# Fitting a nanobody around a phenylalanine on an archaeal MIP18 family-like protein

A phenylalanine sits in a loop between a proline and a cysteine, with methionines and hydrophobic helix residues nearby. This patch belongs to our target, a MIP18 family-like domain-containing protein from Candidatus Bathyarchaeota, and the binder is a 118-residue nanobody. All structures and binding effects here are computed, and none has been measured.

Target sequence: MPAVPSELGELEKAVREAVGKLLDPETGLTFEEMGIIKDVKVQGRSVEVVYRPTSPFCPIALRLGLDIRRAVEAIEGVESVKVVCVEHMMADAINRVVNKERKGKR

Starting nanobody: QVQLQESGGGLVQAGGSLRLSCAASGYTSGPLGFGWYRQAPGKEREFVAAISTGGRTYYADSVKGRFTISRDNAKNTVYLQMNSLKPEDTAVYYCAAIDEDDLLTLYWGQGTQVTVSS

Numbering runs sequentially along each chain, without an antibody scheme. Each design makes one substitution in the baseline, the best nanobody so far.

## CDR1 beside the target's Met90

The predicted effect of L32F is weaker binding. The binder's Leu32 only grazes the target's Met90, and with phenylalanine there, the complex cannot be modelled reliably. So light a contact does little to explain the loss.

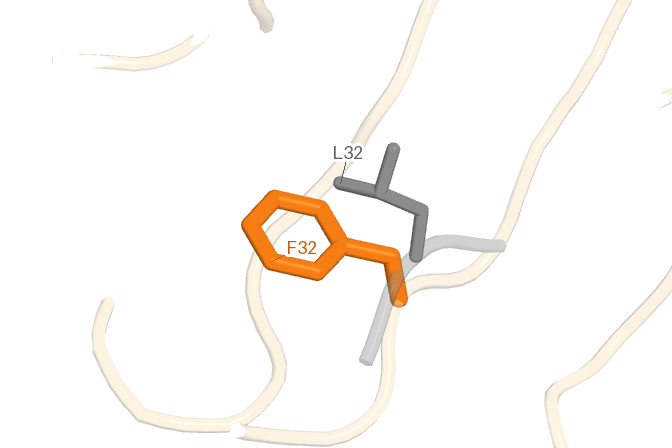
L32F, with no target residue near enough to draw; close-ups show the old side chain in gray, the new in orange and target residues in blue. Throughout, dashed lines are the polar contacts of just the one model drawn; the text follows the consensus of the predictions, so the two can differ.

The L32G variant is predicted to bind less tightly than the baseline, and its placement is also uncertain. Since both enlarging and removing the side chain cost something, leucine may help shape CDR1 itself.

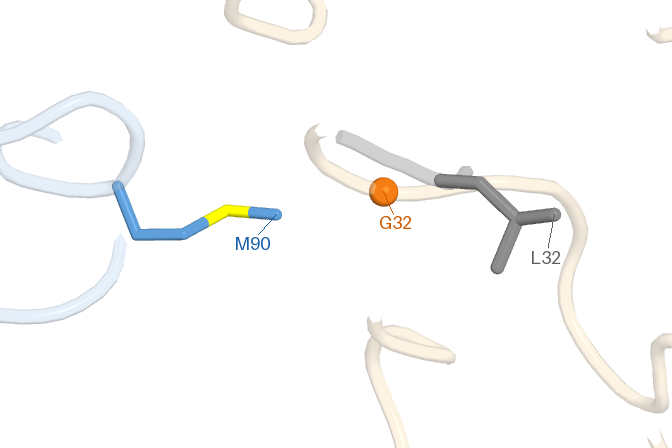
L32G laid onto the baseline pose, with the target's Met90.

## CDR3 against the helices and Phe57

For L103I, predicted affinity falls. The binder's Leu103 rests against the target's Leu62, Met90, Ala93 and Ile94, a hydrophobic patch formed largely by helices. Isoleucine is just as greasy but branches nearer the backbone, and it yields no dependable pose, which suggests that shape matters here.

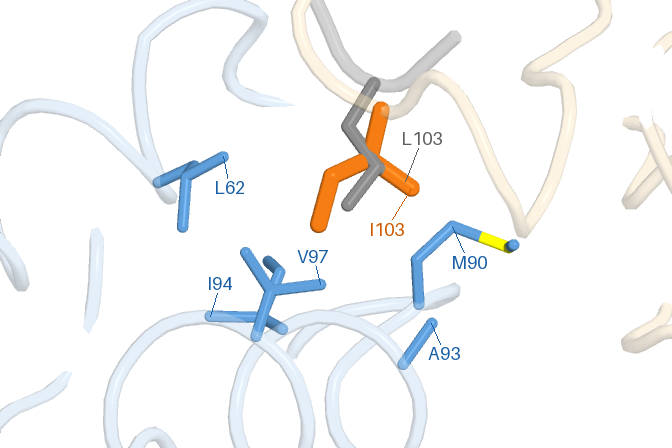
L103I with the target's Leu62, Met90, Ala93, Ile94 and Val97.

A96Y is predicted to be detrimental to binding. The binder's Ala96, at the base of CDR3, lies against the target's Phe57. Tyrosine leaves the docking unresolved, perhaps because its rigid ring needs more room than there is.

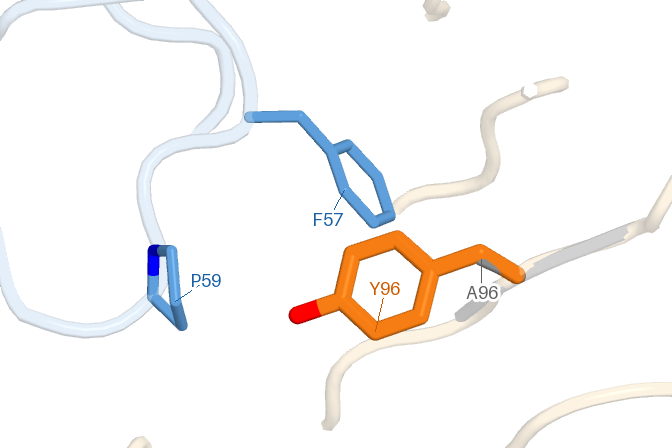
A96Y laid onto the baseline pose, with the target's Phe57 and Pro59.

A96W is expected to weaken the complex. Where alanine meets the target's Phe57, the still larger tryptophan gives no trustworthy arrangement, consistent with a space that cannot take a big aromatic group.

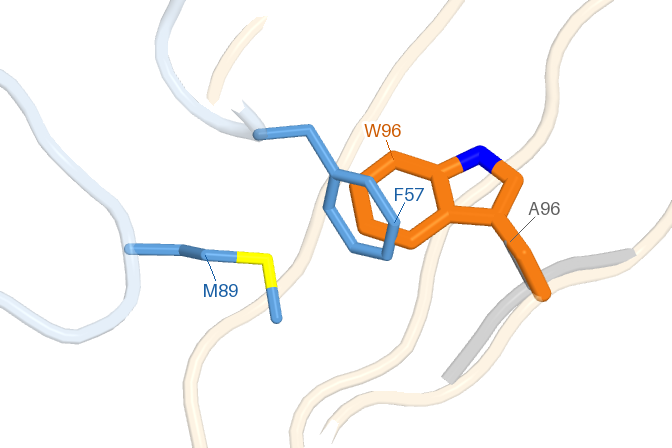
A96W laid onto the baseline pose, with the target's Phe57 and Met89.

## CDR2 along the target's loops

With Y58E, binding is predicted to get weaker. The binder's Tyr58 lies across the target's Pro56, Glu87, His88 and Met89 and hydrogen-bonds to the His88 backbone. The glutamate variant has no clear binding mode. It gives up the ring and could bring a negative charge near Glu87, and either may hurt.

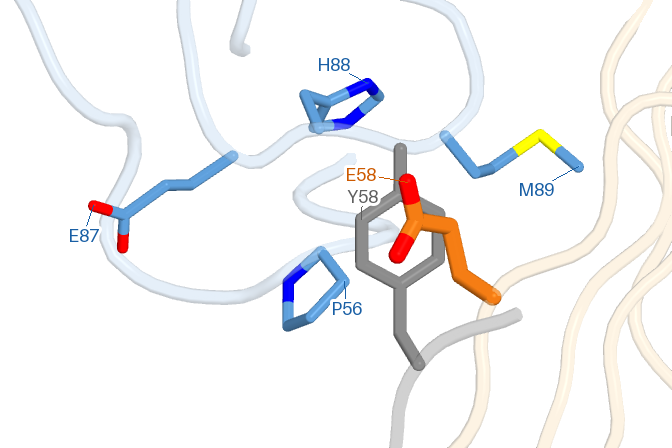
Y58E with the target's Pro56, Glu87, His88 and Met89.

The Y58W variant is modelled to bind about as tightly as the baseline, so tyrosine stays. Tryptophan still covers the target's Pro56, His88 and Met89, but the Glu87 contact and the hydrogen bond go, as does the contact between the binder's Ala50 and Met89. An aromatic face seems to matter more here than that hydrogen bond.

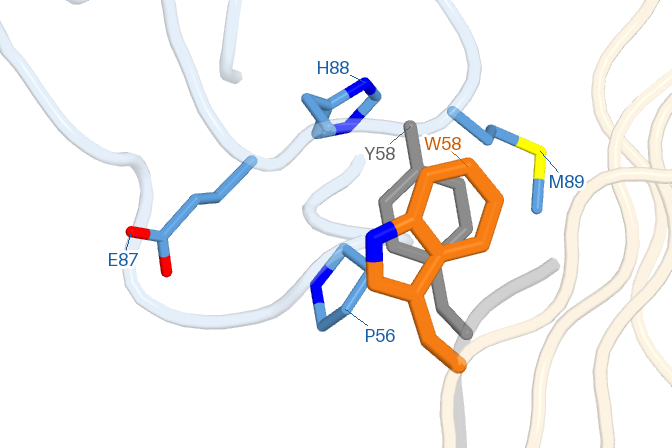
Y58W with the target's Pro56, Glu87, His88 and Met89.

## Along CDR3

For L106A, computed affinity rises, and this design becomes the baseline. The binder's Leu106 packs against the target's Phe57, whereas alanine just brushes Pro59. Meanwhile, the binder's Ala50 gains contact with Phe57. Trimming the leucine may let that ring settle further into the nanobody.

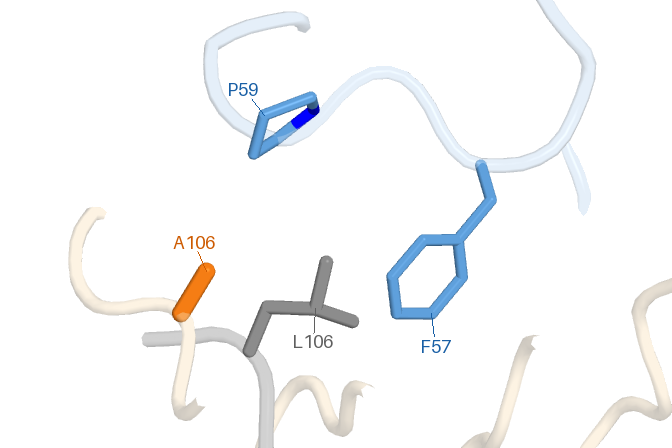
L106A with the target's Phe57 and Pro59.

L103V is predicted to harm binding. Valine keeps the target's Leu62 and Met90 but no longer reaches Ala93 or Ile94. Elsewhere, the baseline's hydrogen bond from the binder's Tyr37 to the Phe57 backbone disappears. Leucine's reach appears useful for spanning this patch.

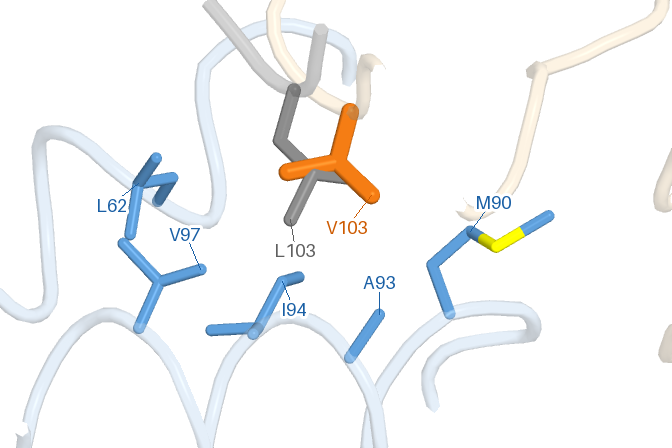
L103V with the target's Leu62, Met90, Ala93, Ile94 and Val97.

L103W is expected to weaken the complex greatly. Leucine's fit against the target's Leu62, Met90, Ala93 and Ile94 gives way to an unreliable model. Tryptophan is probably too bulky, and together with isoleucine and valine it points to a narrow preference for leucine's shape.

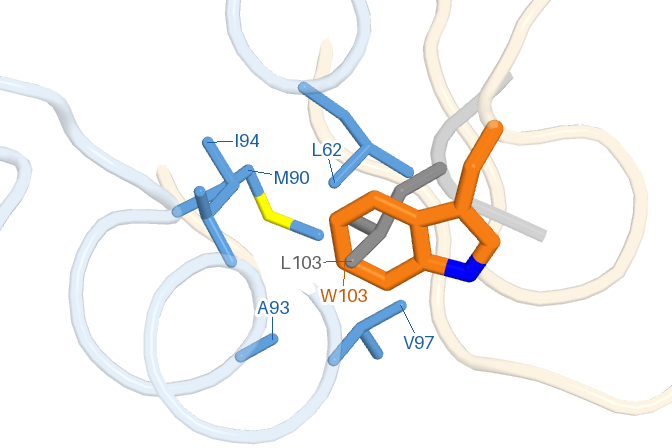
L103W with the target's Leu62, Met90, Ala93, Ile94 and Val97.

The expected result of I98V is weaker binding. The binder's Ile98 bridges the target's Phe57, Met89 and Met90. Valine, one carbon smaller, keeps Phe57 and Met90 but lets go of Met89, plausibly loosening the packing between the two target loops.

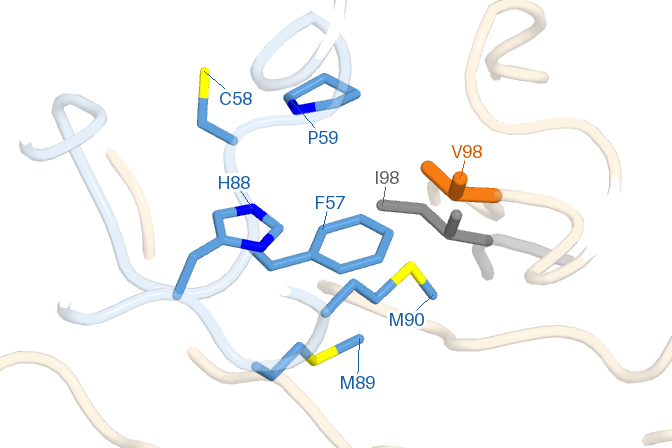
I98V with the target's Phe57, Cys58, Pro59, His88, Met89 and Met90.

The L104Y variant is predicted to bind about as well as the baseline and is not kept. The binder's Leu104 touches the target's Leu62, and tyrosine extends along that helix to Leu66 as well. The added contact brings no evident gain.

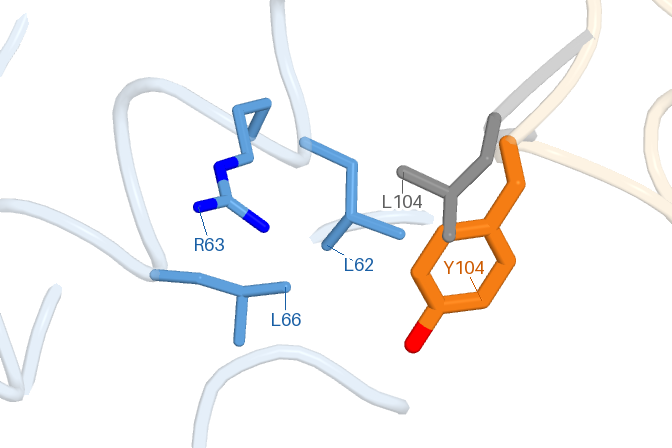
L104Y with the target's Leu62, Arg63 and Leu66.

## The pocket around Phe57

For A50E, predicted affinity falls sharply. The binder's Ala50 in CDR2 sits against the target's Phe57, and with glutamate the partners find no convincing fit. A longer, charged side chain would likely crowd the ring and shed water without gaining a compensating partner.

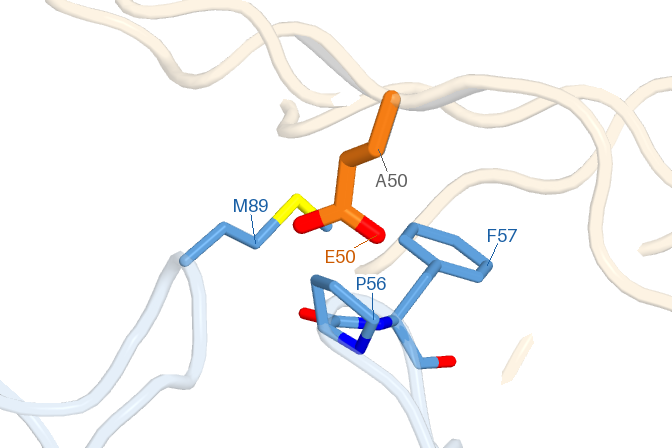
A50E laid onto the baseline pose, with the target's Pro56, Phe57 and Met89.

I98F is predicted to be highly detrimental. Isoleucine nestles among the target's Phe57, Met89 and Met90, while the phenylalanine variant cannot be placed with confidence. With valine also worse, this space seems suited to a medium-sized aliphatic group.

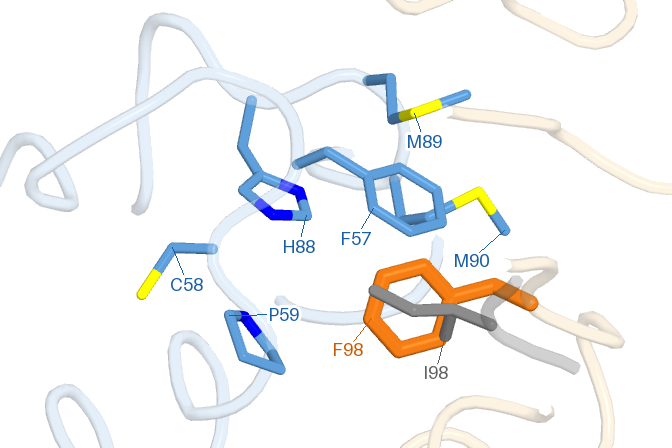
I98F with the target's Phe57, Cys58, Pro59, His88, Met89 and Met90.

G33N is expected to strengthen the complex and is carried forward. The binder's Gly33 in CDR1 only skims the target's Phe57, Met89 and Met90, whereas asparagine packs against both methionines. The binder's Ile98 and Trp108 also pick up the target's Pro59, while Ile98 loses Met89 and the binder's Glu100 loses Met90. The benefit may come from filling a gap and from the rearrangement around it.

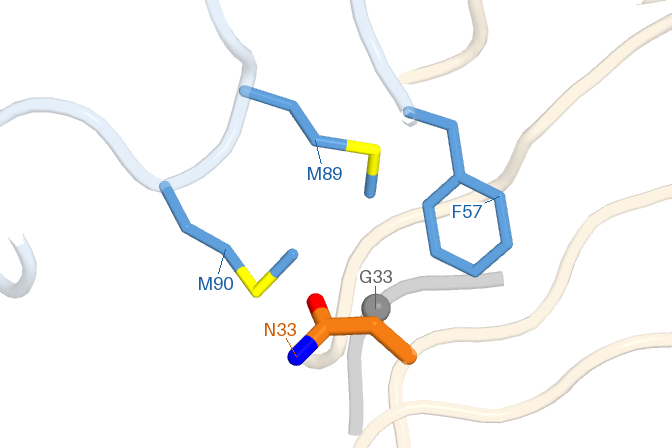
G33N with the target's Phe57, Met89 and Met90.

With A96L, binding is predicted to get stronger, and the substitution joins the baseline. The binder's Ala96 by now makes only a faint contact with the target's Phe57. Leucine packs against both Phe57 and Pro59, and the binder's Asn33 gains Phe57 too. A flexible aliphatic group may fit where rings did not, although tyrosine and tryptophan were tried before L106A+G33N, so the surroundings differ.

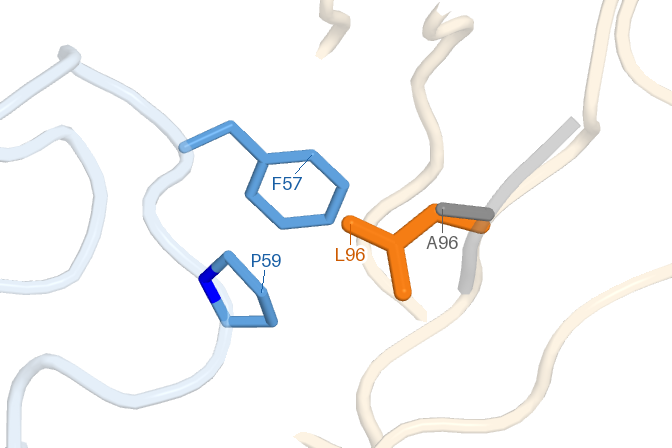
A96L with the target's Phe57 and Pro59.

## The helix edge and the methionine pair

The L104A variant is modelled to bind about as tightly as the baseline, which keeps its leucine. The binder's Leu104 now lies on the target's Leu62 and Arg63, while alanine hardly reaches Leu62. As tyrosine was neutral too, these contacts probably contribute little.

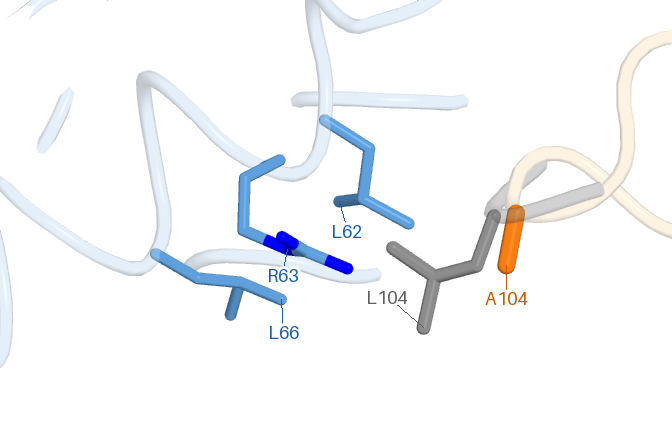
L104A with the target's Leu62, Arg63 and Leu66.

For N33A, predicted affinity falls, so asparagine stays. The binder's Asn33 touches the target's Phe57, Met89 and Met90, but alanine retains only Phe57. Asparagine outperforms both glycine and alanine, suggesting that the side chain must be long enough to rest on the methionines.

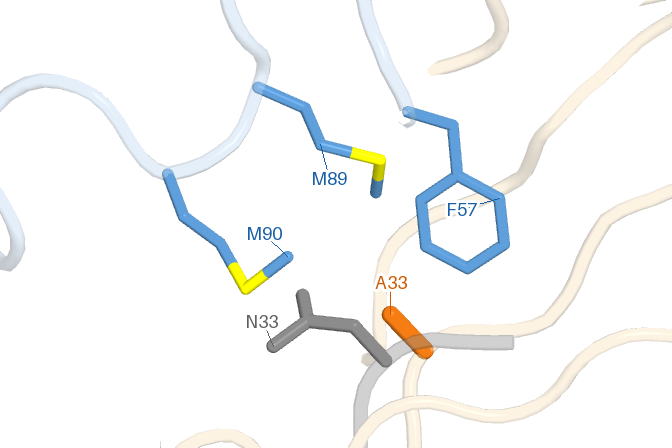
N33A with the target's Phe57, Met89 and Met90.

## The assembled interface

The best design combines G33N+A96L+L106A. It is predicted to bind far better than the starting nanobody, and its interface is modelled with confidence.

Final nanobody: QVQLQESGGGLVQAGGSLRLSCAASGYTSGPLNFGWYRQAPGKEREFVAAISTGGRTYYADSVKGRFTISRDNAKNTVYLQMNSLKPEDTAVYYCLAIDEDDLLTAYWGQGTQVTVSS

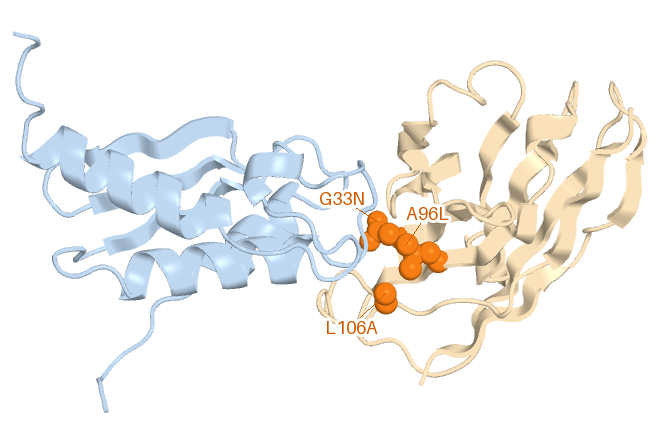
The final complex, with the target in pale blue, the binder in pale orange and side chains that differ from the start as orange spheres.

## What this target wants

The predictions favor a snug, largely hydrophobic pocket around the target's Phe57. On the binder, that means leucine at 96 and isoleucine at 98, both also reaching the target's Pro59, with small alanines at 50 and 106. The binder's Phe47 and Trp108 pack against the same target loop, and its Tyr37 hydrogen-bonds to the target's Ser55 and Phe57 backbone, though these framework positions were never varied.

Around that pocket, the models prefer the binder's Asn33 against the target's Met89 and Met90, an aromatic residue at binder position 58 over the target's Pro56 and Met89, and leucine at binder position 103 on the helical patch. The binder's Leu32 is best left alone, while its position 104 tolerates both smaller and larger side chains.

On the binder, the predictions argue against glutamate at 50 or 58, large aromatics at 96, 98 or 103, and trimming 33, 98 or 103. Even isoleucine at 103 is disfavored, so the shape of a side chain appears to count as much as its hydrophobicity.